Scientist: What stands out on this target is an arginine at one end of an exposed strand, with several lysines further along it. What is the protein, and what are we putting against it?

Colleague: The target is 3-hydroxyacyl-ACP dehydratase from Mucilaginibacter, perhaps one domain of it. The binder is a minibinder of 63 residues. Structures and binding outcomes here are all computed estimates, and only experiments could confirm them.

Target sequence: MPVNNNDLFHVLRIDKLDGMIVAKLGIDRDSEILKGHFPGHPVVPGACMLQVVKDVLEDSLGTTLRLKKADHLKFMSLVDPTERETVQLEIVYRDAGQEETFVTAKVSADENICFKLQCTFVKI

Starting binder sequence: GPEELLKALKKKIKEFNKEKKPDLLEVIKELQAMPAEAIEYFIYSYDEDTGEWSVRFDEEYLQ

Computed backbone of the complex, before any changes:
Amino acid sequence: MPVNNNDLFHVLRIDKLDGMIVAKLGIDRDSEILKGHFPGHPVVPGACMLQVVKDVLEDSLGTTLRLKKADHLKFMSLVDPTERETVQLEIVYRDAGQEETFVTAKVSADENICFKLQCTFVKI
Amino acid sequence: GPEELLKALKKKIKEFNKEKKPDLLEVIKELQAMPAEAIEYFIYSYDEDTGEWSVRFDEEYLQ
Repeated sequence: MPVNNNDLFHVLRIDKLDGMIVAKLGIDRDSEILKGHFPGHPVVPGACMLQVVKDVLEDSLGTTLRLKKADHLKFMSLVDPTERETVQLEIVYRDAGQEETFVTAKVSADENICFKLQCTFVKI
Repeated sequence: GPEELLKALKKKIKEFNKEKKPDLLEVIKELQAMPAEAIEYFIYSYDEDTGEWSVRFDEEYLQ
């Protein structure tokens, strides 16, 4: 099932291990999000990176999640979709009881970390 | 400068926290309305127990 992330990203490859998801994401250059985000010099918004972490994890767990706490949410560098067609997403998660999931995630382009997240989701 | 940006961000976040918006995508869109280069200085946090977002300087940029 495709991950719904406002039509900016699509999953090209996904590998799931115990408590770890590694995904290769394609960037949809025709996305409405990019058209409104600096015409002539499109940039992937950092907001889409948080959303794709949530969407991929929800799809992988088969559940709906609510953000309970984010201890560290950091946007580190820009992603230029004209220079890159893909990014890599890594999600490490651990069930913590009481329907909580601890998550550490990052999005990278060519080994450069673009986005980091440390948070707790709650299963709905 | 970064200090002026932080003051502006804290003001936006304070106004956002008053509205208590539940939609995660809307929250992130508001945080990223600023130029992307400016947000590299900052770390964001959230706690549903208080219902508030917060922002601080990334200490790596203060050294």

Scientist: How does the starting design sit on that surface?

Colleague: The arginine is R66, and the binder's E48 forms a salt bridge with it. The binder's first strand, residues 42 to 46, runs along target strand residues 67 to 75, with Y44 and Y46 pairing backbone to backbone with L73 and A70. The binder's second helix supplies L24, I28 and Q32, which meet target residues G46, A47 and L50.

Scientist: Claim: the Y46H/D58L variant is a better predicted binder than the starting design. Agree or disagree?

Colleague: Disagree; it is predicted to bind far worse, so the start remains the current lead. Y46, on the first strand, packs against L67 and K68, while D58, in a loop, forms a salt bridge with K74. With both substitutions the model can't settle on a binding arrangement, so there are no new contacts to compare. Leucine has no charge to offer K74, which may be part of the cost.

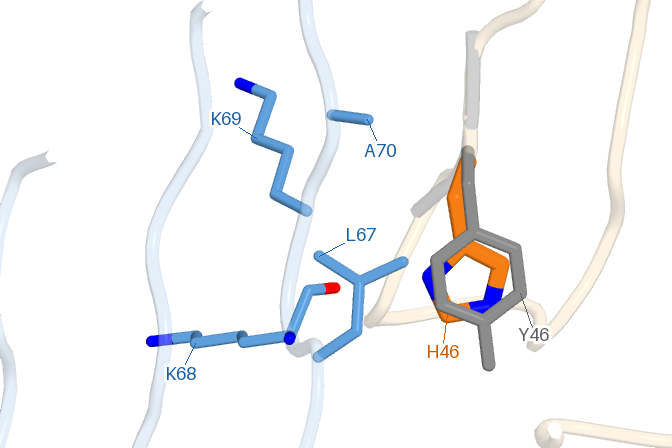
Close-up of Y46H laid onto the earlier design's pose, with the old side chain gray, the new one orange and target residues L67, K68, K69 and A70 blue. The close-ups each come from a single predicted structure, whose polar contacts are dashed; the discussion ignores those that don't recur across predictions.

Scientist: Is the interaction with the target likely to be reinforced by I28L/Y41H/Y46T?

Colleague: No, it is likely undermined, and by a large margin in the predictions. The current lead stands. I28 on the second helix packs against G46 and A47, Y41 in a loop only grazes K74, and Y46 covers L67 and K68. No reliable placement comes back for the triple variant. Threonine is much smaller than tyrosine and would cover less of the target, a possible reason, though the three changes can't be separated.

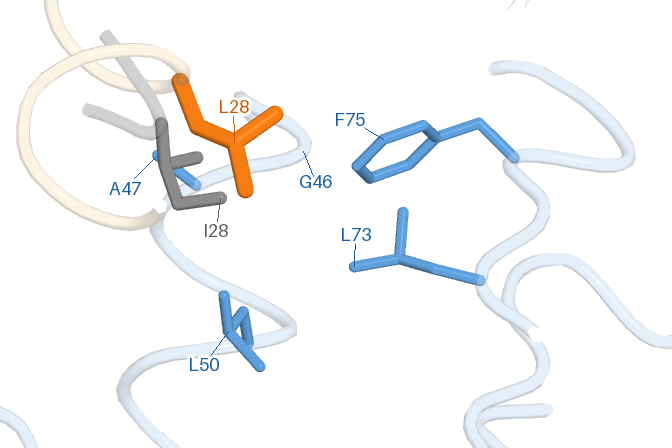
Close-up of I28L, with target residues G46, A47, L50, L73 and F75.

Scientist: Does E3L/K29N/I39A hurt the binder's predicted binding?

Colleague: No, it helps; the variant is predicted to bind better and becomes the current lead. Residue 3, on the first helix, has no steady target contact before or after. K29 on the second helix had none either, but N29 packs on H37 and A47, and its side chain hydrogen-bonds to the backbone of G46 and A47. In the loop, A39 keeps only a faint touch on F75 where I39 packed firmly. The new contacts at N29 are the likeliest source of the gain, but no single substitution is isolated.

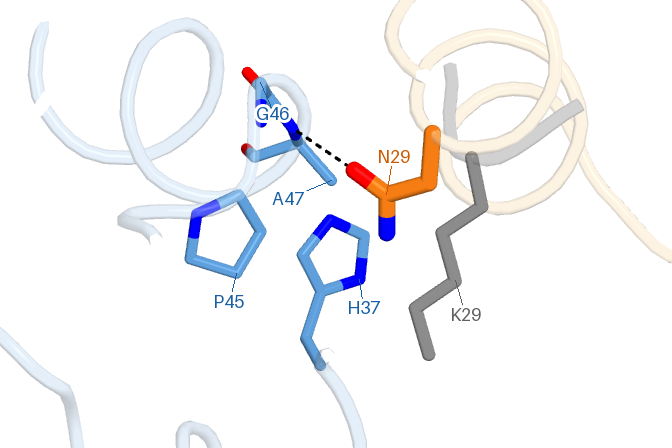
Close-up of K29N, with the old binder laid onto the new pose and target residues H37, P45, G46 and A47.

Scientist: How is the predicted favorability of binding affected by N29T/A33I/Y46E?

Colleague: It goes down sharply, so the current lead is unchanged. N29 is the residue holding the backbone of G46 and A47. A33, one helical turn along, brushes F38, and Y46 pairs with A70 through its backbone. The model finds no dependable pose for the variant, so the fate of those contacts is unknown. Putting a charged glutamate where an aromatic tyrosine sat is one plausible problem among three changes.

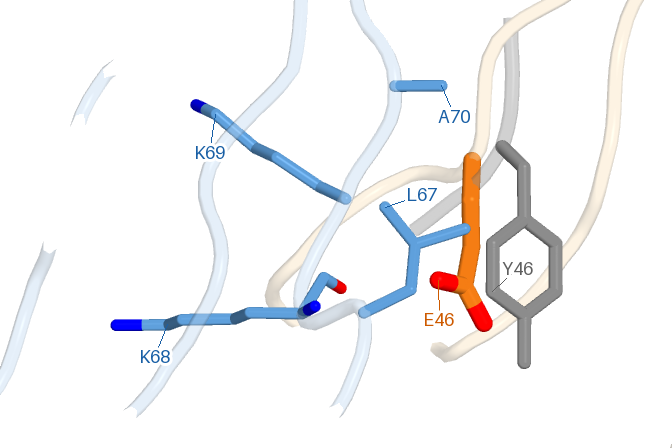
Close-up of Y46E laid onto the earlier design's pose, with target residues L67, K68, K69 and A70.

Scientist: Characterize the predicted binding outcome of P35A.

Colleague: Improved binding, and since this is a lone substitution, the predicted gain belongs to it. P35A joins the current lead. Residue 35 lies on the second helix and touches nothing on the target, before or after. Some contacts elsewhere even disappear, including N29 on H37 and W53 on L73. The interface therefore doesn't explain the gain. Alanine suits a helix better than proline does, so the benefit may lie within the binder itself.

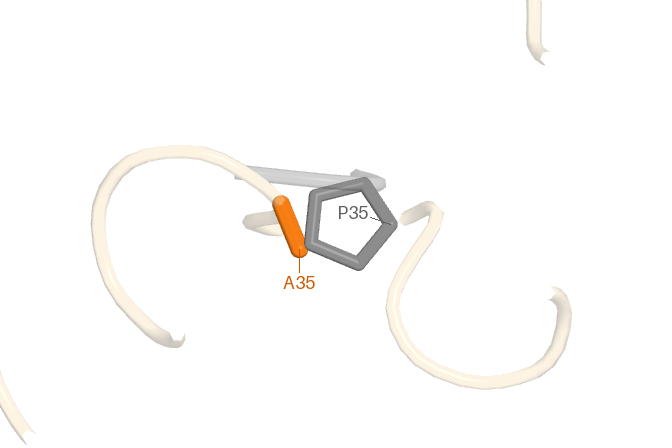
Close-up of P35A, where no target residue is close enough to be drawn.

Scientist: Claim: F42E/E48K gives a better predicted binder than the current lead. Agree or disagree?

Colleague: Disagree; it is predicted to bind far worse, and the current lead carries on. F42, on the first strand, makes light contact with L73 and K74. E48, in the loop after that strand, packs on R66 and K68, forms the salt bridge with R66 and pairs with K68 through its backbone. The variant has no trustworthy pose. Lysine at 48 would set positive charge against R66 and K68, a likely reason, though F42E may contribute.

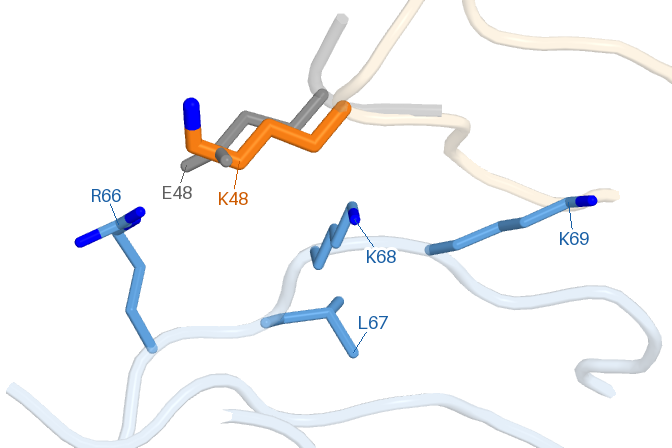
Close-up of E48K laid onto the earlier design's pose, with target residues R66, L67, K68 and K69.

Scientist: Is the interaction likely to be reinforced by Q32E?

Colleague: No, it is likely left as is: predicted binding is about equal, and the current lead keeps Q32. This residue is on the second helix, and its side chain hydrogen-bonds to the backbone of G46. Glutamate makes the same bond, which probably explains the level result. Around it, W53 regains L73, while N29 loses its bond to A47 and A33 loses F38.

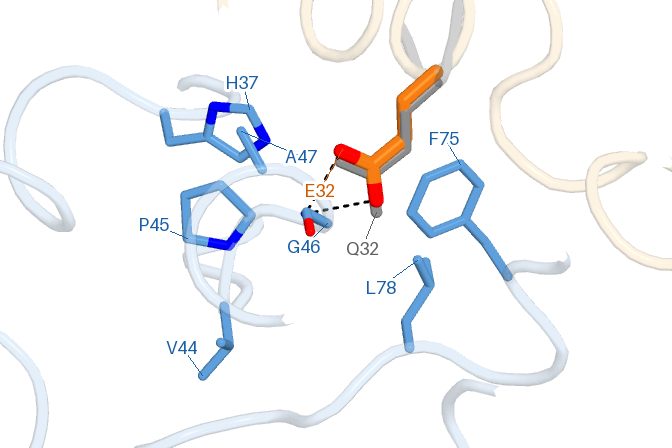
Close-up of Q32E, with target residues H37, V44, P45, G46, A47, F75 and L78.

Scientist: Does E37A/A39D/F42N hurt predicted binding?

Colleague: Yes, it hurts binding, plainly though not drastically, and the current lead is kept. E37, in a loop, brushes H41 and L78, and alanine there keeps only L78. At 39, aspartate still packs on F75, as alanine did. At 42, asparagine gains a backbone hydrogen bond to K74. N29 loses its bond to A47. Setting a charged group against the aromatic F75 may be the cost, but three substitutions arrive together.

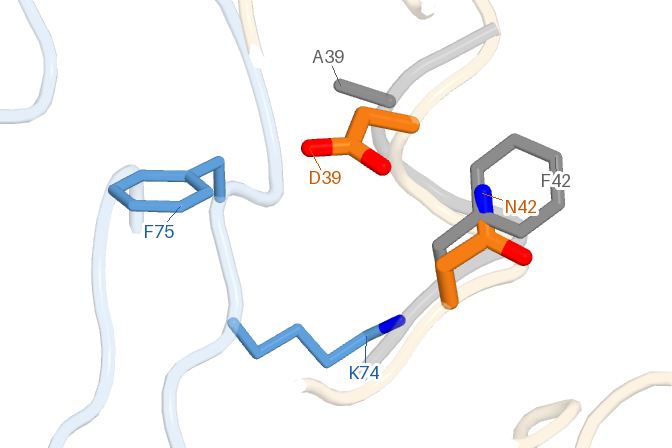
Close-up of A39D and F42N, with target residues K74 and F75.

Scientist: How is the predicted favorability of binding affected by L25I/I28V/N29K?

Colleague: It goes down, so none of the three is carried forward. All sit on the second helix. L25 packs on A47, while I25 turns to L50 instead. I28 reaches G46, L50, L73 and F75, but the smaller V28 reaches only A47 and F75. K29 packs on A47 without the hydrogen bond N29 made there. Less greasy coverage from valine is a reasonable inference, shared with the other two changes.

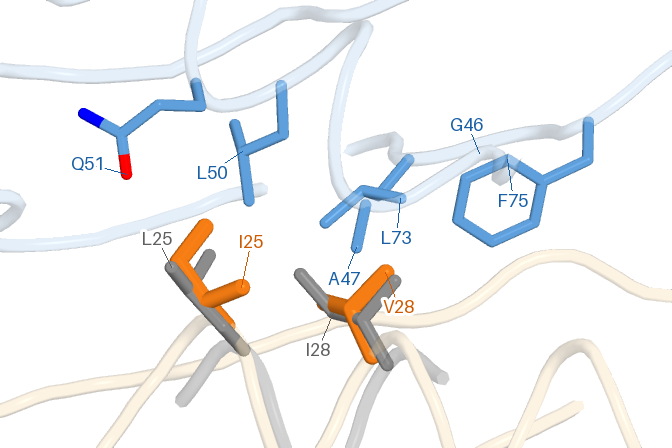
Close-up of I28V and L25I, with target residues G46, A47, L50, Q51, L73 and F75.

Scientist: Characterize the predicted outcome of E37A/I43Q/Y46M.

Colleague: Impaired binding, severely so, and the current lead stays put. I43 on the first strand packs on H72, Y46 packs on L67 and pairs with A70, and E37 makes only light contact with H41 and L78. The model can't place this variant convincingly. Swapping a greasy isoleucine for a polar glutamine may weaken the strand's grip, but the other two changes could matter as well.

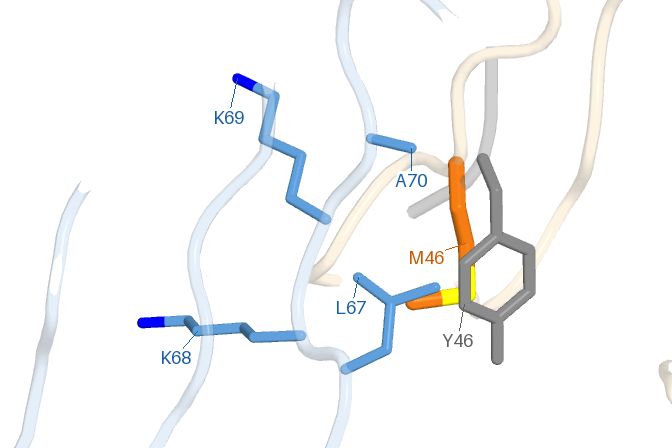
Close-up of Y46M laid onto the earlier design's pose, with target residues L67, K68, K69 and A70.

Scientist: Claim: Y44Q/D49A/R56L is predicted to bind better than the current lead. Agree or disagree?

Colleague: Disagree; it is predicted to bind far worse, and the current lead holds. Y44, mid-strand, packs on L73 and F75 and pairs with L73 through its backbone. D49 skims K68, and R56, on the second strand, skims D71 and H72. The variant's pose is too uncertain to read. Glutamine lacks the aromatic ring that Y44 lays against L73 and F75, so that loss is a fair suspect, though not an isolated one.

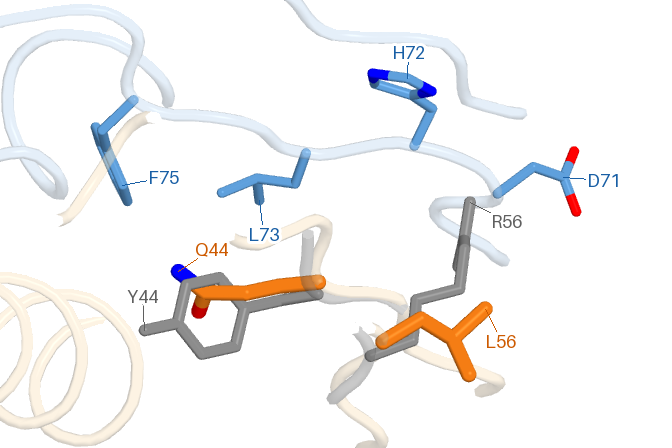
Close-up of Y44Q and R56L, with target residues D71, H72, L73 and F75.

Scientist: Is the interaction likely to be reinforced by F42Y/I43A?

Colleague: No, likely left as is, with predicted binding about equal; the current lead keeps F42 and I43. Alanine at 43 is reduced to light contact with H72 and L73. In exchange, Y42 gains a backbone hydrogen bond to K74, R56 gains one to H72, and W53 and D58 pack on L73 and K74. Those gains may offset what the smaller side chain gives up.

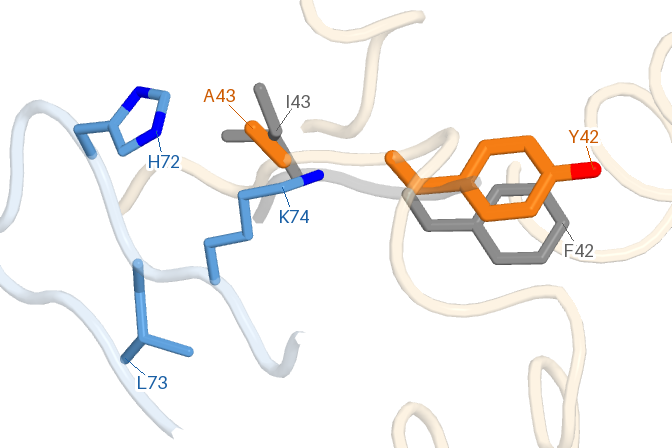
Close-up of I43A and F42Y, with target residues H72, L73 and K74.

Scientist: Does A33P/D58L hurt predicted binding?

Colleague: Yes, it hurts binding badly, and the current lead is retained. A33, on the second helix, packs on F38, and D58 holds its salt bridge with K74. Neither contact can be traced in the variant, whose pose is unreliable. Proline tends to disrupt a helix, so A33P may disturb the helix that carries I28 and N29. Losing the charge at 58 could add to the damage.

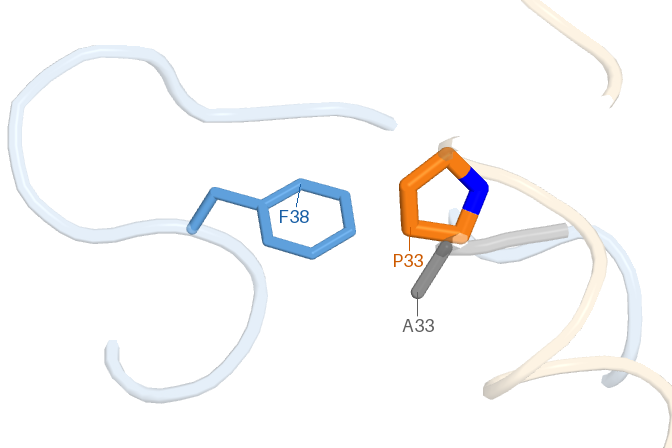
Close-up of A33P, with target residue F38.

Scientist: How is predicted favorability affected by I28L/I43V?

Colleague: It is essentially unaffected, so the current lead continues without them. L28 still packs on L50, L73 and F75, exchanging G46 for A47, and V43 still packs on H72. N29 loses its bond to A47, while F42 and D58 gain contacts with K74. Each swap keeps a greasy side chain of similar size, which fits the level result. It also suggests that I28L alone didn't sink the earlier triple variant.

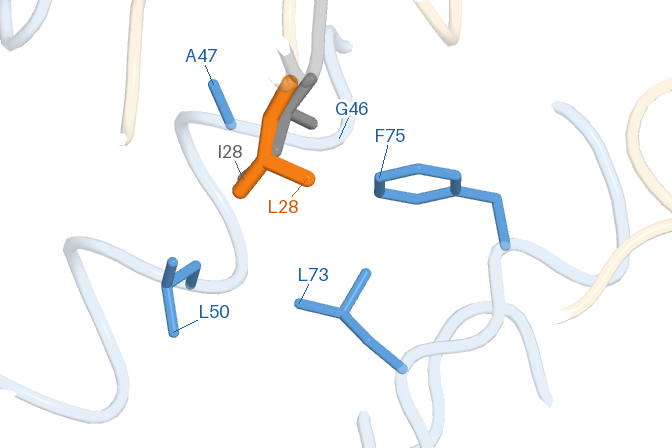
Close-up of I28L, with target residues G46, A47, L50, L73 and F75.

Scientist: Characterize the predicted outcome of S45A/Y46M.

Colleague: Unchanged binding, near enough, and the current lead keeps S45 and Y46. On the first strand, S45's side chain hydrogen-bonds to the backbone of D71; A45 packs on D71 instead. M46 covers L67, K69 and A70 and keeps the backbone pairing with A70. Methionine is large and greasy enough to stand in for tyrosine here, it seems, so Y46M alone probably didn't ruin the earlier variant that carried it.

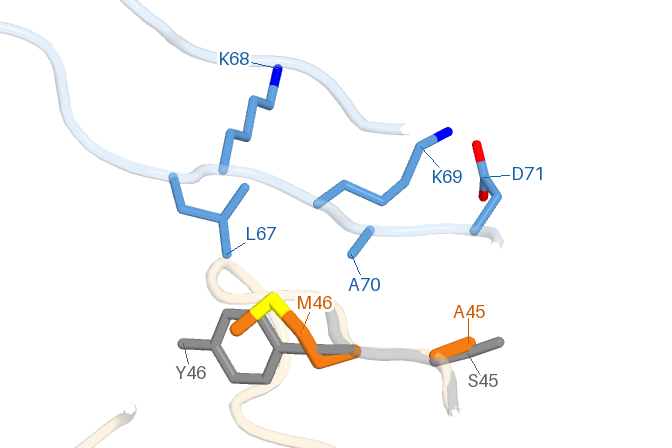
Close-up of Y46M and S45A, with target residues L67, K68, K69, A70 and D71.

Scientist: Claim: A36G/E40K is a better predicted binder than the current lead. Agree or disagree?

Colleague: Agree, it is predicted to bind better, and both substitutions enter the current lead. They sit in the loop between the second helix and the first strand. G36 grazes L78 just as A36 did. K40 keeps the backbone hydrogen bond to K74 but gives up E40's packing on M76. N29 regains H37 and its bond to G46. The direct contacts don't account for the gain, and the pair can't be split.

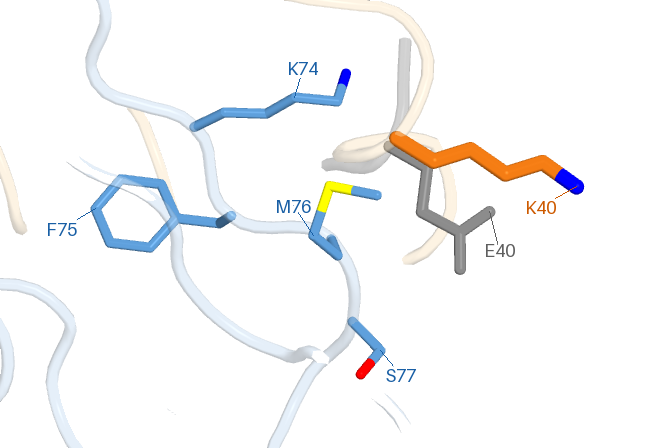
Close-up of E40K, with target residues K74, F75, M76 and S77.

Scientist: Is the interaction likely to be reinforced by L6F/S45T?

Colleague: Yes, likely reinforced: predicted binding is better, and this becomes the current lead. Residue 6, on the first helix, has no steady contact with the target either way. At 45, threonine packs on D71 in place of serine's hydrogen bond to that residue's backbone. Threonine's extra bulk may help there, but F6 could be acting within the binder, and nothing separates the two.

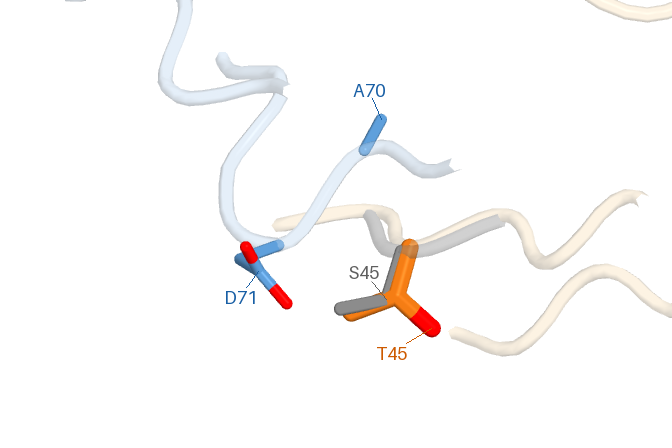
Close-up of S45T, with target residues A70 and D71.

Scientist: Does I28Y/N29H/I43Q hurt predicted binding?

Colleague: Yes, it hurts binding severely, leaving the current lead as it was. Y28 keeps only F75 out of G46, L50, L73 and F75. H29 packs on F38 and loses both backbone bonds, to G46 and A47. Q43 keeps H72 but drops K74. Q32, A39 and K40 lose contacts too. Tyrosine is bulkier than isoleucine and may not fit the same space, though the blame is shared three ways.

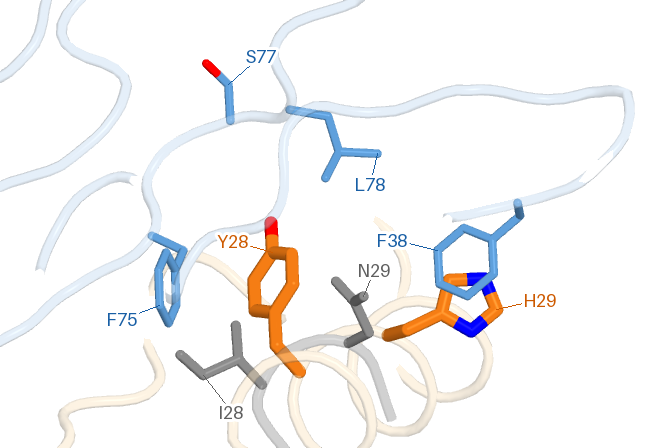
Close-up of I28Y and N29H, with the old binder laid onto the new pose and target residues F38, F75, S77 and L78.

Scientist: How is predicted favorability affected by A39L/E48M?

Colleague: It goes down steeply, and the current lead is kept. L39 actually packs on more of the target, adding S77 and L78 to F75. M48 still packs on R66 and K68 and keeps the backbone pairing with K68, but the salt bridge with R66 is gone. Methionine carries no charge to answer the arginine, which is the likeliest reason, with A39L as a possible accomplice.

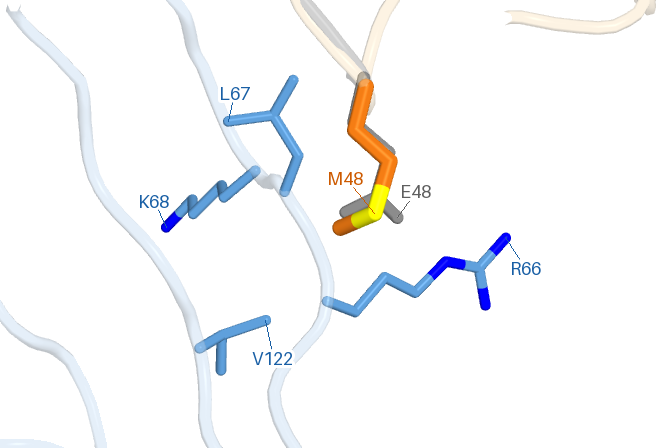
Close-up of E48M, with target residues R66, L67, K68 and V122.

Scientist: So which design finishes on top?

Colleague: The one that took in L6F/S45T. Relative to the start it carries E3L, L6F, K29N, P35A, A36G, I39A, E40K and S45T, and it is predicted to bind far better.

Final binder sequence: GPLELFKALKKKIKEFNKEKKPDLLEVINELQAMAGEAAKYFIYTYDEDTGEWSVRFDEEYLQ

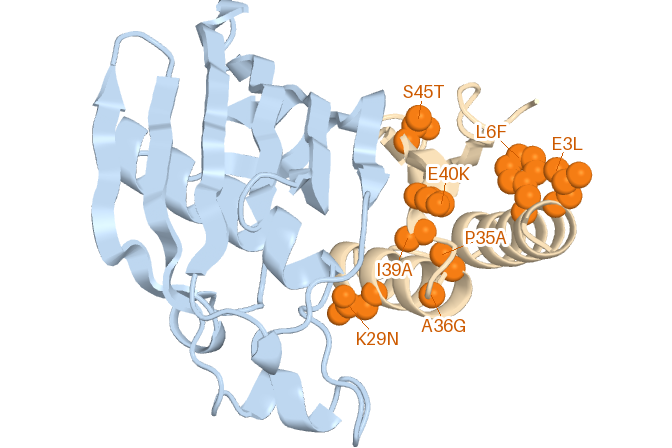
The whole final complex, target pale blue and binder pale orange, with the side chains that differ from the start as orange spheres.

Scientist: What does this target want from a binder, then?

Colleague: The predictions favor a negative charge at 48 to meet R66; lysine and methionine there both came with large losses, each alongside another change. They also favor keeping D58 opposite K74, since both variants with leucine fell far behind.

Along the first strand, they favor an aromatic at 44 and a large, greasy or aromatic side chain at 46. Methionine held level at 46 in one pairing, while histidine, threonine and glutamate appeared only in poor variants. Position 43 tolerates isoleucine, valine or alanine, but glutamine was in two steep failures. Threonine looks good at 45, with alanine about level with serine.

On the second helix, isoleucine or leucine suits 28, facing L50, L73 and F75; valine and tyrosine came with losses. Asparagine is favored at 29 for its bonds to the backbone of G46 and A47, and either glutamine or glutamate serves at 32.

Scientist: And what should be avoided?

Colleague: Positive charge facing R66 and K68, proline within the second helix, and probably charge at 39 against F75. P35A is the clearest lesson, being a predicted gain from a single change with no target contact at all. Most of the others came in groups, so they are leads to test one at a time.